# Fitting a helical minibinder to a helix-turn-helix protein

A surface made of small side chains and exposed backbone poses an awkward chemical problem. Alanines offer little to grip, and backbone groups that lose their water need new hydrogen-bond partners. The site considered here, on a bacterial helix-turn-helix domain-containing protein, mixed such features with larger hydrophobic residues and scattered charges.

The target sequence: MAKQPIYLTKEEREFVENYAKNGSHNAHLITRAKILLTLDRTGKKDHMRISRTAERHDVSRNTVYNIIDDFHNSKDITEFLTRKKRETPPVPAKIDGEVEAHIIALACSEVPEGYSRWTVRLIAEKAVELKIIDSISYVSVHHILKKHNLSLI

The starting binder had 65 residues, folded as two helices joined by a loop: SRLREMREERRDLAARRARRFEHIVRIIRAAGVPLSEAQRRKLARRLQENLREQLRAVRADFAND

Folding the sequences together gives this model.
């Protein structure tokens, strides 16, 4: 499964490198910074796979995934490094309750011109087209509909 | 007692359908997504069809036992 790549600016990379060298920071934040540097693809021909990154830094693959998500959800590198407690878990919240509602409403709307009925693949395509969500698998659409007893017959 | 159990099962299914419909409508309204009357009718139809299919599957399992 493809993950969003990380590209640090020169200024960001220098900041993170200096942060990782400062032994007065909490050890878990230093490790977090080092993982970000390992994931940074800027100026590299190759990138390290998630499993290899986790092994190198002696953390779970889930920890590496959470760091990737945290970076993309943080407003700047300082917020990322300070690691404030979240109001919600760092689970991929791509499909939250608002997206779920839009998917259900879409499934109950008129079928697009040229189609005889909705399919989970067509719903997934239209959800992205209508900007309800950046991306969604048709399996996720299926699960949403099945959860609410709205499976397509 | 089996007749009583069947009556209770039917009432439970009807109650679940009604609760599911109201729950879904509340979710959609809370998200600020409008539902037309046509969409509401289609939602109700899909719930009815899905619950009928679930009942059909349960009956088939009992018939095989």
């Amino acid at each position: 499964m493809a993950k969003q790549p990380i590209y640090l600016t020169k200024e960001e990379r220098e900041f993170v490198e200096n942060y990782a060298k400062n032994g007065s920071h909490n050890a878990h934040l230093i490790t977090r910074a080092k993982i970000l540097l390992t994931l940074d693809r800027t100026g590299k021909k190759d990138h390290m796979r998630i499993s290899r990154t986790a092994e190198r830094h002696d953390v779970s693959r889930n920890t590496v995934y959470n760091i990737i998500d945290d970076f993309h959800n943080s407003k700047d590198i300082t917020e990322f490094l300070t690691r404030k407690k979240r109001e919600t878990p760092p689970v991929p919240a791509k499909i939250d309750g608002e997206v779920e509602a839009h998917i259900i409403a879409l499934a109950c709307s008129e079928v697009p011109e040229g189609y005889s009925r909705w399919t989970v693949r067509l719903i997934a395509e239209k959800a992205v087209e209508l900007k309800i969500i950046d991306s969604i698998s048709y399996v996720s659409v299926h699960h949403i509909l099945k959860k609410h007893n709205l499976s397509l017959i | 007692s089996r007749l009583r159990e069947m009556r209770e099962e039917r009432r439970d299914l009807a109650a679940r359908r009604a609760r599911r419909f109201e729950h879904i409508v509340r979710i959609i309204r809370a998200a600020g997504v409008p539902l037309s009357e046509a969409q509401r009718r289609k939602l109700a139809r899909r719930l009815q069809e899905n619950l009928r299919e679930q009942l059909r599957a349960v009956r088939a399992d009992f018939a095989n036992d």

Every structure and outcome below is a computed prediction, and none was measured.

In the starting model, the binder's Ile24 and Ile28 on helix 1, Val33 and Leu35 in the loop, and Leu43 and Leu47 on helix 2 formed a hydrophobic face. It lay against the target's helix around Ala101 to Cys108 and a neighbouring stretch around Leu150. In each round, a script made one or more replacements in the running best.

## The helices flanking the loop

Round 1 combined Ile27Leu and Lys42Arg. The variant's predicted affinity came out ahead of the starting design's. The binder's Ile27 had only grazed target Ala101 and His148, whereas leucine settled against Ala101. On helix 2, Lys42 had rested on target Cys108 and hydrogen-bonded to the backbone of Ser109. Arginine bonded to the backbone of Cys108 instead, lay along Cys108 to Glu110, and formed a salt bridge with Glu110.

Arginine's broad guanidinium group can serve a backbone carbonyl and a carboxylate at once, which plausibly suited this spot. Either replacement could have supplied the gain, and both were carried forward.

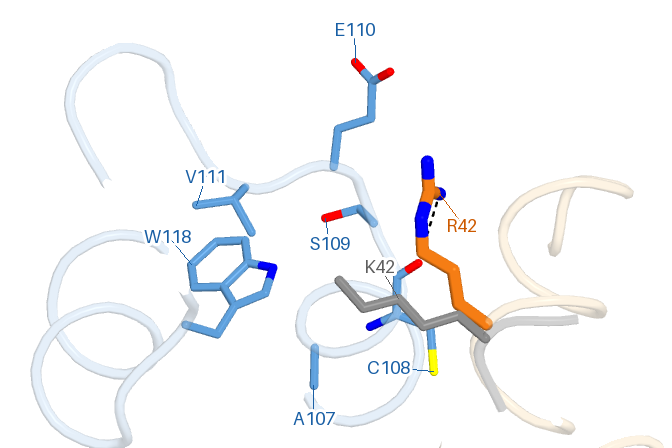
Lys42Arg, with the old side chain in gray, the new one in orange, and target residues including Cys108, Ser109 and Glu110 in blue. Each close-up shows one of several predicted models, with close polar atoms joined by dashes; the text counts only contacts that most of the models share.

Round 2 brought Arg20Ala, Ile24Lys and Leu43Val. Together they made predicted binding far weaker, and the binder could no longer be placed reliably. Its Arg20 had merely brushed target Asn149, but Ile24 had leaned on target His148 and Leu150, and Leu43 on target Cys108 and Leu150. Putting a charge on one side of Leu150 while shortening the hydrocarbon on the other probably spoiled this hydrophobic cluster.

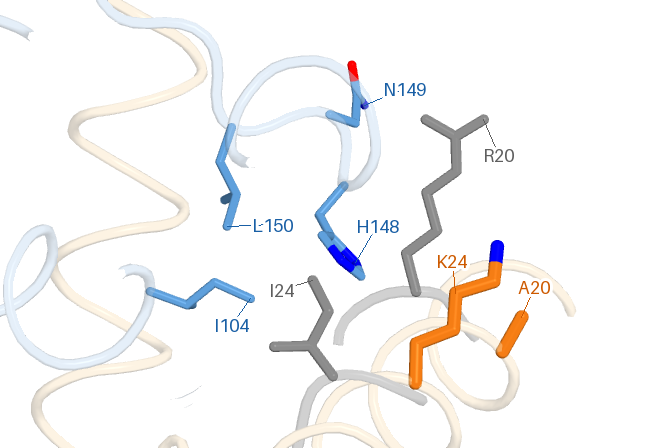
Ile24Lys and Arg20Ala beside target Ile104, His148, Asn149 and Leu150.

Carrying Ile28Gly, Leu35Ile and Gln39Met in round 3, the binder was predicted to bind far worse than the running best, with no dependable bound structure. Its Ile28 had covered target Ala101 and Ile104, while Leu35 sat on target Ala105 and Gln39 hydrogen-bonded to that alanine's backbone. Glycine removes a side chain and loosens a helix, isoleucine branches closer to the backbone than leucine, and methionine lacks glutamine's hydrogen-bond donor. Any of these could have contributed.

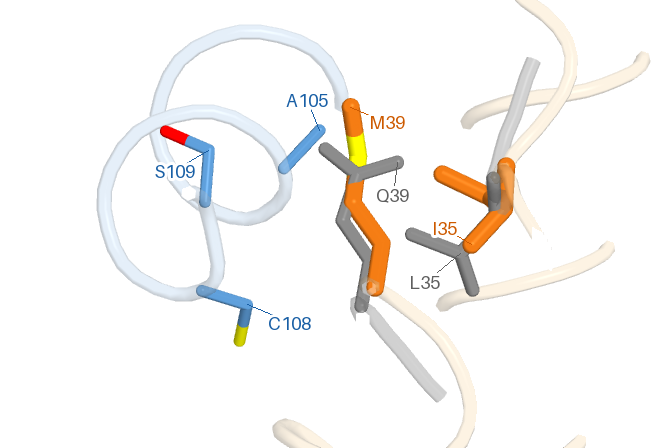
Gln39Met and Leu35Ile beside target Ala105, Cys108 and Ser109.

In round 4, Ile28His and Glu53Asp seemed to diminish the modelled affinity severely, leaving the binder's placement uncertain. Its Glu53 had made only glancing contact with target Ile153, so suspicion fell more on position 28, where a polar ring would be a poor match for target Ala101 and Ile104.

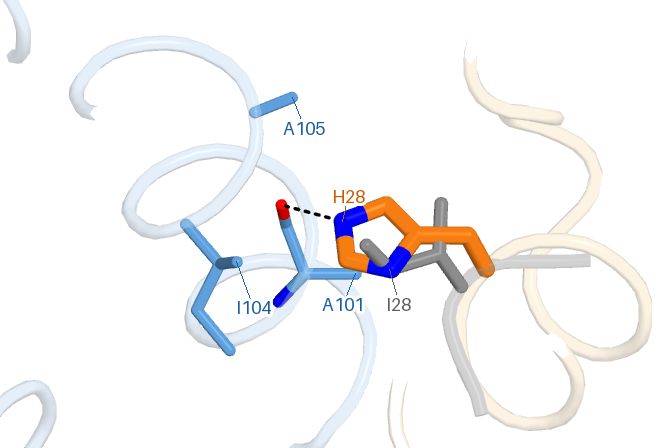
Ile28His beside target Ala101, Ile104 and Ala105.

## Along helix 2

Round 5 tested Phe62Trp alone. The resulting complex was predicted to hold about as tightly as the running best. Neither ring, near the far end of the binder's helix 2, kept a steady contact with the target, and phenylalanine stayed.

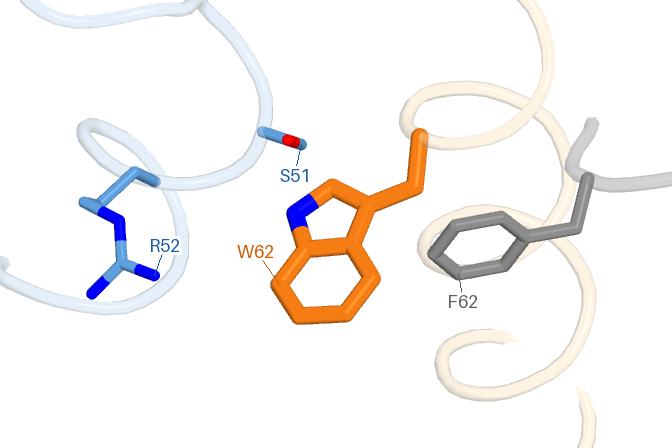
Phe62Trp with target Ser51 and Arg52.

Round 6 introduced Gln39Arg, Leu51Met and Glu53Asp. Set against the running best, the computed affinity came out behind. The binder's Arg39 kept glutamine's hydrogen bond to the backbone of target Ala105 and added one to Ser109. Its position 51 skimmed target Asn149 as before, and position 53 lost its faint contact with target Ile153.

The binder also shifted, and its Ile28 came away from target Ala101 and Ile104. The new hydrogen bond may have been too little to pay for that lost packing.

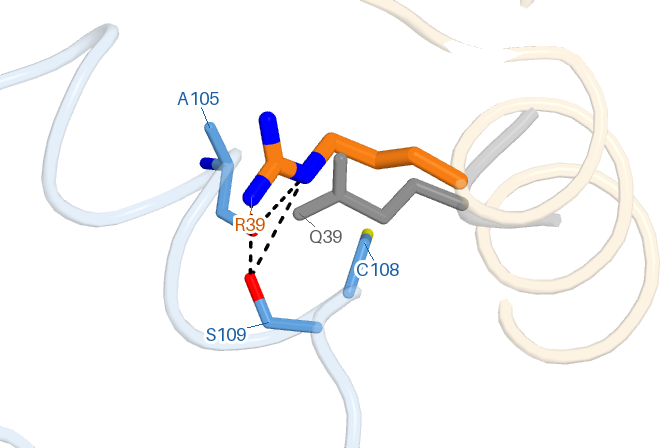
Gln39Arg beside target Ala105, Cys108 and Ser109.

## In and around the loop

In round 7, Pro34Leu made predicted binding much weaker, and no trustworthy arrangement of the complex emerged. The binder's Pro34 had scarcely reached target Ala105, so lost contacts did not explain the result. The loop may have changed shape when given a larger hydrophobic side chain.

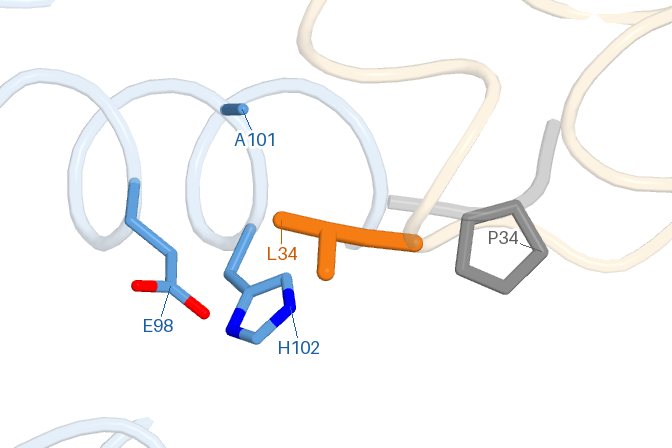
Pro34Leu near target Glu98, Ala101 and His102.

With Leu35Pro and Arg46Glu in round 8, the binder was expected to bind far worse than the running best and had no well-defined position. Proline took away the leucine that had covered target Ala105, and could have distorted the loop. The binder's Arg46 had lightly touched target Ala107, Leu150 and Leu152, nonpolar neighbours that offer a carboxylate little. The two effects could not be separated.

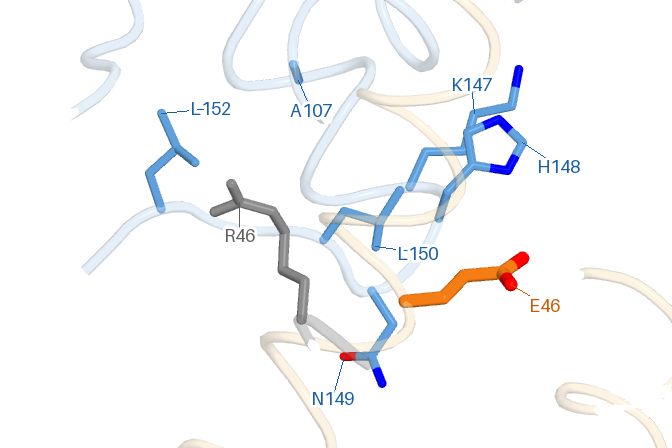
Arg46Glu near target residues including Ala107, Leu150 and Leu152.

Pro34Tyr, in round 9, appeared to cut the predicted affinity sharply. Again there was no reliable structure to inspect, and proline's slight contact with target Ala105 seemed too small to account for the loss. Taken with round 7, this suggested that bulky, largely hydrophobic residues suited this loop position poorly.

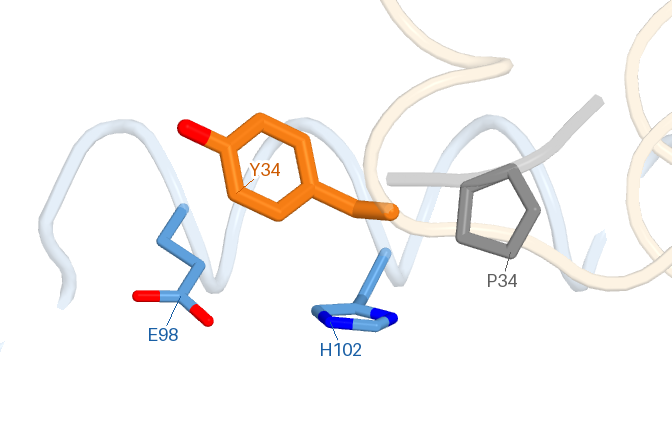
Pro34Tyr near target Glu98 and His102.

Round 10 made the replacement Ala31Val, at the end of helix 1. The modelled complex held less tightly than the running best. Alanine had sat just within reach of target Gly97, Glu98 and Ala101, and valine pressed against Glu98. Valine is less comfortable in a helix, and its branched side chain may have crowded a place where the two proteins passed close together.

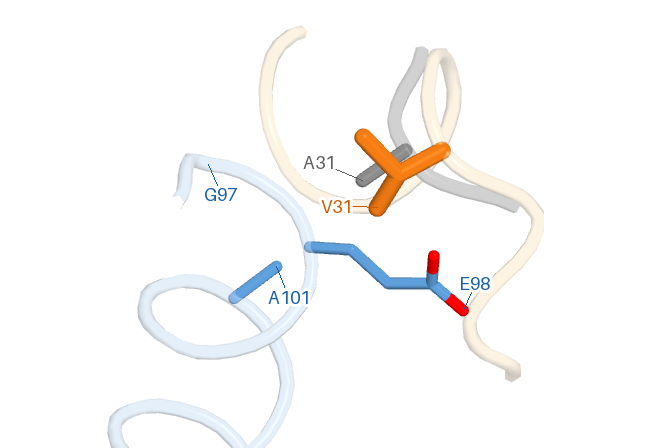
Ala31Val beside target Gly97, Glu98 and Ala101.

## Helix 2 opposite the target's Cys108

Round 11 tried Arg42Tyr, and its predicted affinity came out far behind the running best. Tyrosine still lay on target Cys108, but arginine's backbone hydrogen bond and its salt bridge with target Glu110 were gone. The binder moved, its Leu13 and Arg16 gaining contacts around target Tyr65 while its Ile24 left target Leu150. A neutral ring apparently could not stand in for a long, positively charged donor.

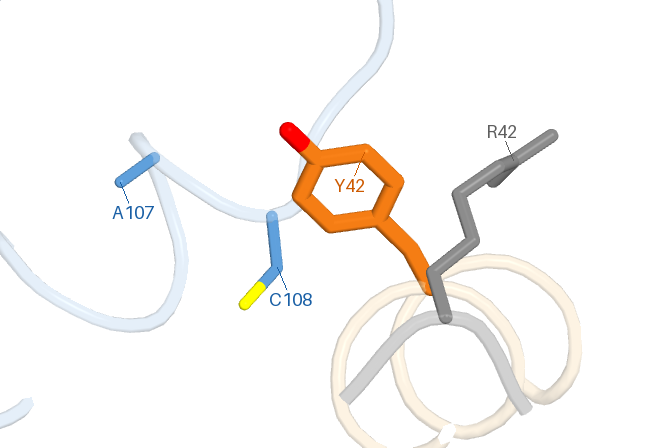
Arg42Tyr beside target Ala107 and Cys108.

In round 12, Arg46Met made predicted binding stronger. Where arginine had hovered at the edge of target Ala107, Leu150 and Leu152, methionine nestled among Ala107, Cys108, Leu150, Ser151 and Ile153. Its backbone also hydrogen-bonded to the backbone of target Ser151. A flexible, uncharged side chain can enter such a hollow without the cost of stripping water from a charge, which probably explained the fit.

The binder shifted as well, and its Glu8 and Glu9 formed salt bridges with target Arg61 and Lys3, respectively. Met46 joined Leu27 and Arg42 in the running best.

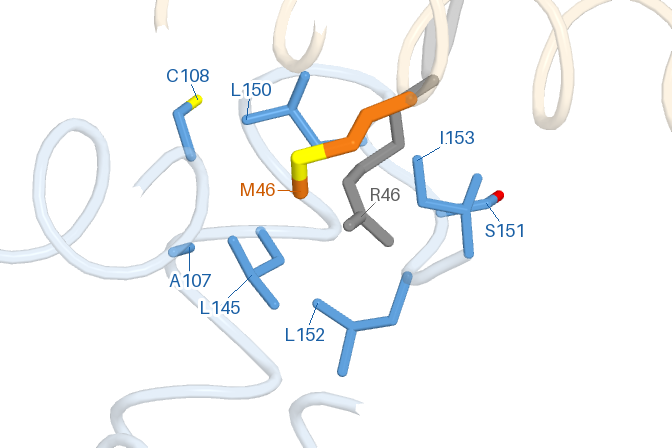
Arg46Met with target residues including Ala107, Cys108, Leu150, Ser151 and Ile153.

## The length of helix 1 and the binder's ends

Carrying Glu5Gln, Leu13Ile and Pro34Glu in round 13, the binder was predicted to bind much like the running best, and the set was not kept. Its Glu5 had formed a salt bridge with target Arg49, and its Leu13 had rested on target Lys3 and Tyr65. None of the new residues held a lasting contact. The binder shifted and lost the salt bridges from Glu8 and Glu9, while its Gln39 gained a hydrogen bond to target Ser109 and its Asn50 met target Leu150.

These outer contacts therefore looked exchangeable. Proline was also not indispensable at position 34, at least in this newer background, perhaps because glutamate could remain comfortably in water.

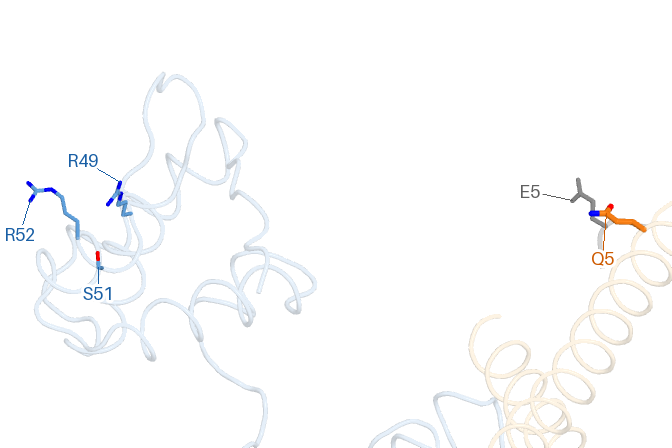
Glu5Gln near target Arg49, Ser51 and Arg52.

Round 14 combined Ile28Tyr, Arg42Lys and Glu49Asp, which seemed to diminish the computed affinity greatly and left no credible bound position. The binder's Arg42 had lain along target Cys108 and Ser109, but lysine had served there in the starting design. Likelier causes were a large, polar-tipped ring forced against target Ala101 and Ile104, or the shortening of binder Glu49, which had touched target Ser151 and Ile153.

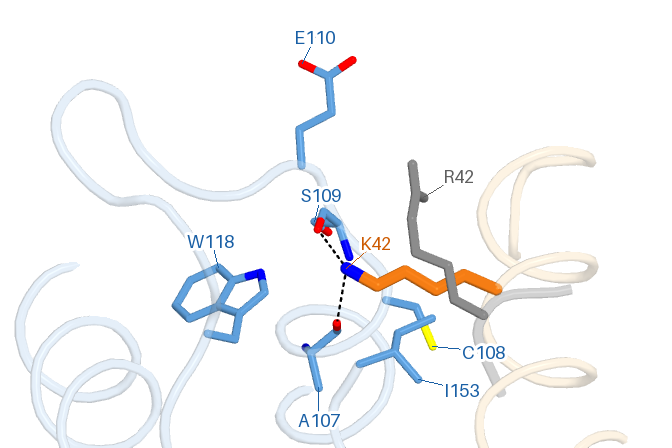
Arg42Lys with target residues including Cys108, Ser109 and Glu110.

Round 15 tested Ile24Ala alone. This complex was predicted to hold less tightly than the running best. Isoleucine had spanned target Ile104, His148 and Leu150, and alanine kept no steady contact with any of them. The binder slid, gaining some packing at target Asn149 and Leu150 but losing its Glu8 salt bridge to target Arg61. Position 24 appeared to need enough hydrophobic bulk to reach across the gap.

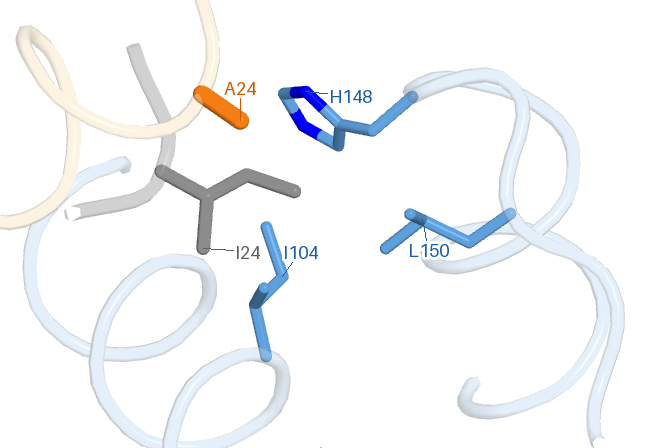
Ile24Ala beside target Ile104, His148 and Leu150.

Round 16 returned to Phe62Trp, now with Met46 present, and the predicted affinity came out about even with the running best. Phenylalanine had only brushed target Arg49, while the larger indole lay against it, a common pairing of ring and cation. Meanwhile the binder's Glu5 lost touch with target Arg49, and its Glu8 with target Arg61. Gains and losses may have cancelled, and the replacement was not kept.

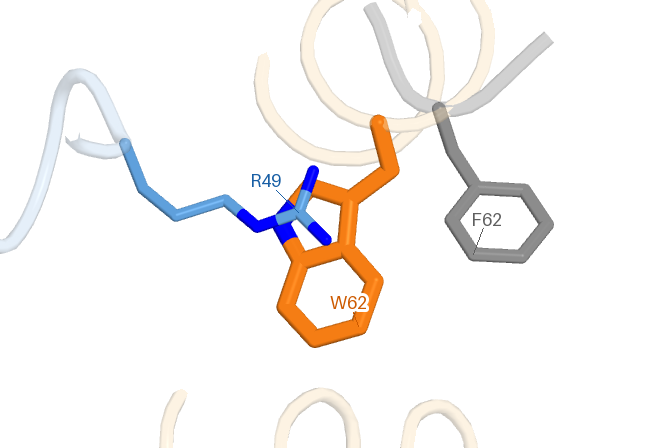
Phe62Trp beside target Arg49.

In round 17, Glu8Arg, Asp12Gln and Ile28Phe made modelled binding weaker. Both binder acids had formed salt bridges with target Arg61, and Asp12 had also hydrogen-bonded to target Tyr65. Their successors held no stable contacts, and the binder's Glu5 and Glu9 lost contacts too. Phenylalanine at 28 kept the packing on target Ala101 and Ile104 and extended it to Ala105. Removing negative charge opposite Arg61 was a plausible cause, although a cost from the bulkier ring could not be excluded.

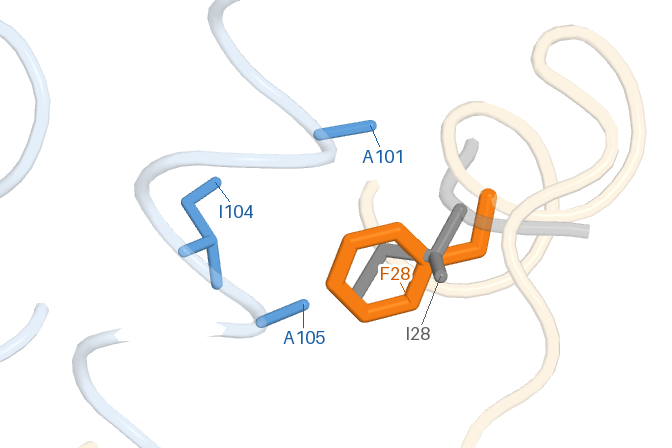
Ile28Phe beside target Ala101, Ile104 and Ala105.

With Arg10Met, Arg17Ala and Phe62Trp in round 18, the binder was predicted to bind better than the running best, and all three were kept. Its positions 10 and 17 had no steady target contact before or after, and Trp62 again lay on target Arg49. Elsewhere, binder Glu5 traded target Arg49 for a salt bridge with Arg52. Binder Glu8 and Arg20 gained hydrogen bonds to target Ser51 and His148, respectively, while binder Glu9 lost its bridge to target Lys3.

Phe62Trp alone had changed little, so the gain seemed to need at least one of the other replacements, possibly acting with it. Shedding positive charge may have steadied helix 1 or eased its approach to an arginine-rich surface.

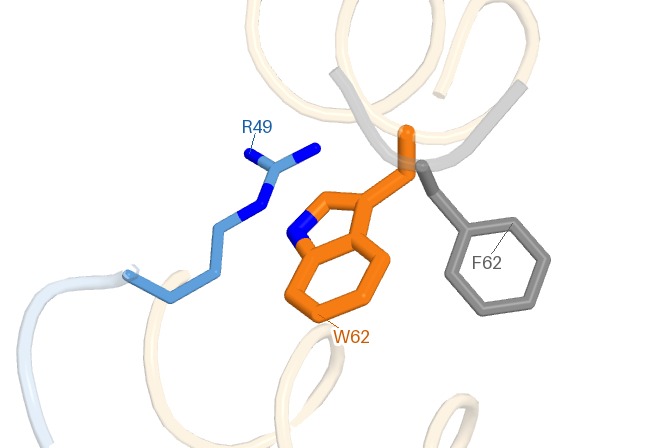
Phe62Trp with target Arg49.

## The interface as a whole

The round 18 design was the overall best, with predicted binding far better than at the start. It carried Arg10Met, Arg17Ala, Ile27Leu, Lys42Arg, Arg46Met and Phe62Trp.

Its sequence: SRLREMREEMRDLAARAARRFEHIVRLIRAAGVPLSEAQRRRLARMLQENLREQLRAVRADWAND

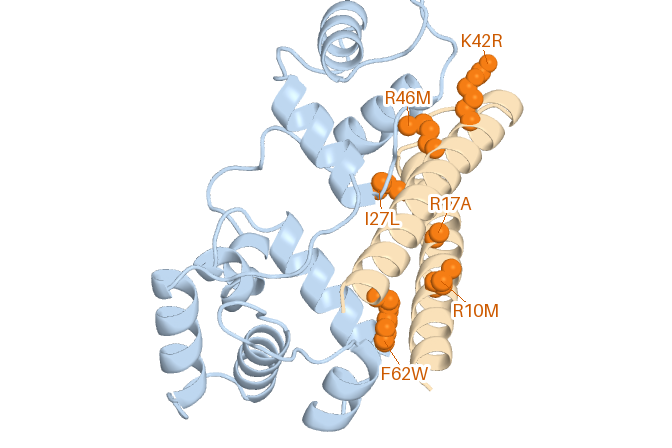
The whole final complex, with the target in pale blue, the binder in pale orange, and side chains that differ from the start as orange spheres.

The predictions favored an aliphatic core over the target's Ala101 to Cys108 helix and its Leu150. The clearest evidence, from single replacements, supported isoleucine over alanine at binder position 24 and methionine over arginine at 46. The binder's Ile28, Leu35 and Leu43 also belonged to that core, and every variant that altered them fared worse, though always alongside other changes.

Around the core, the models favored hydrogen-bond donors facing exposed target backbone, with glutamine at binder position 39 and arginine at 42, where it could also pair with target Glu110. Farther out, the best design set acids at positions 5, 8, 12, 61 and 65 against target arginines, although those pairings that came and went between variants looked less decisive than the core.

The predictions argued against shrinking the binder's core residues or making them polar, and against tyrosine at 42, valine in place of the small Ala31, and leucine or tyrosine at loop position 34. They also favored judging the whole interface after each replacement, since a contact gained in one place often came with another lost elsewhere.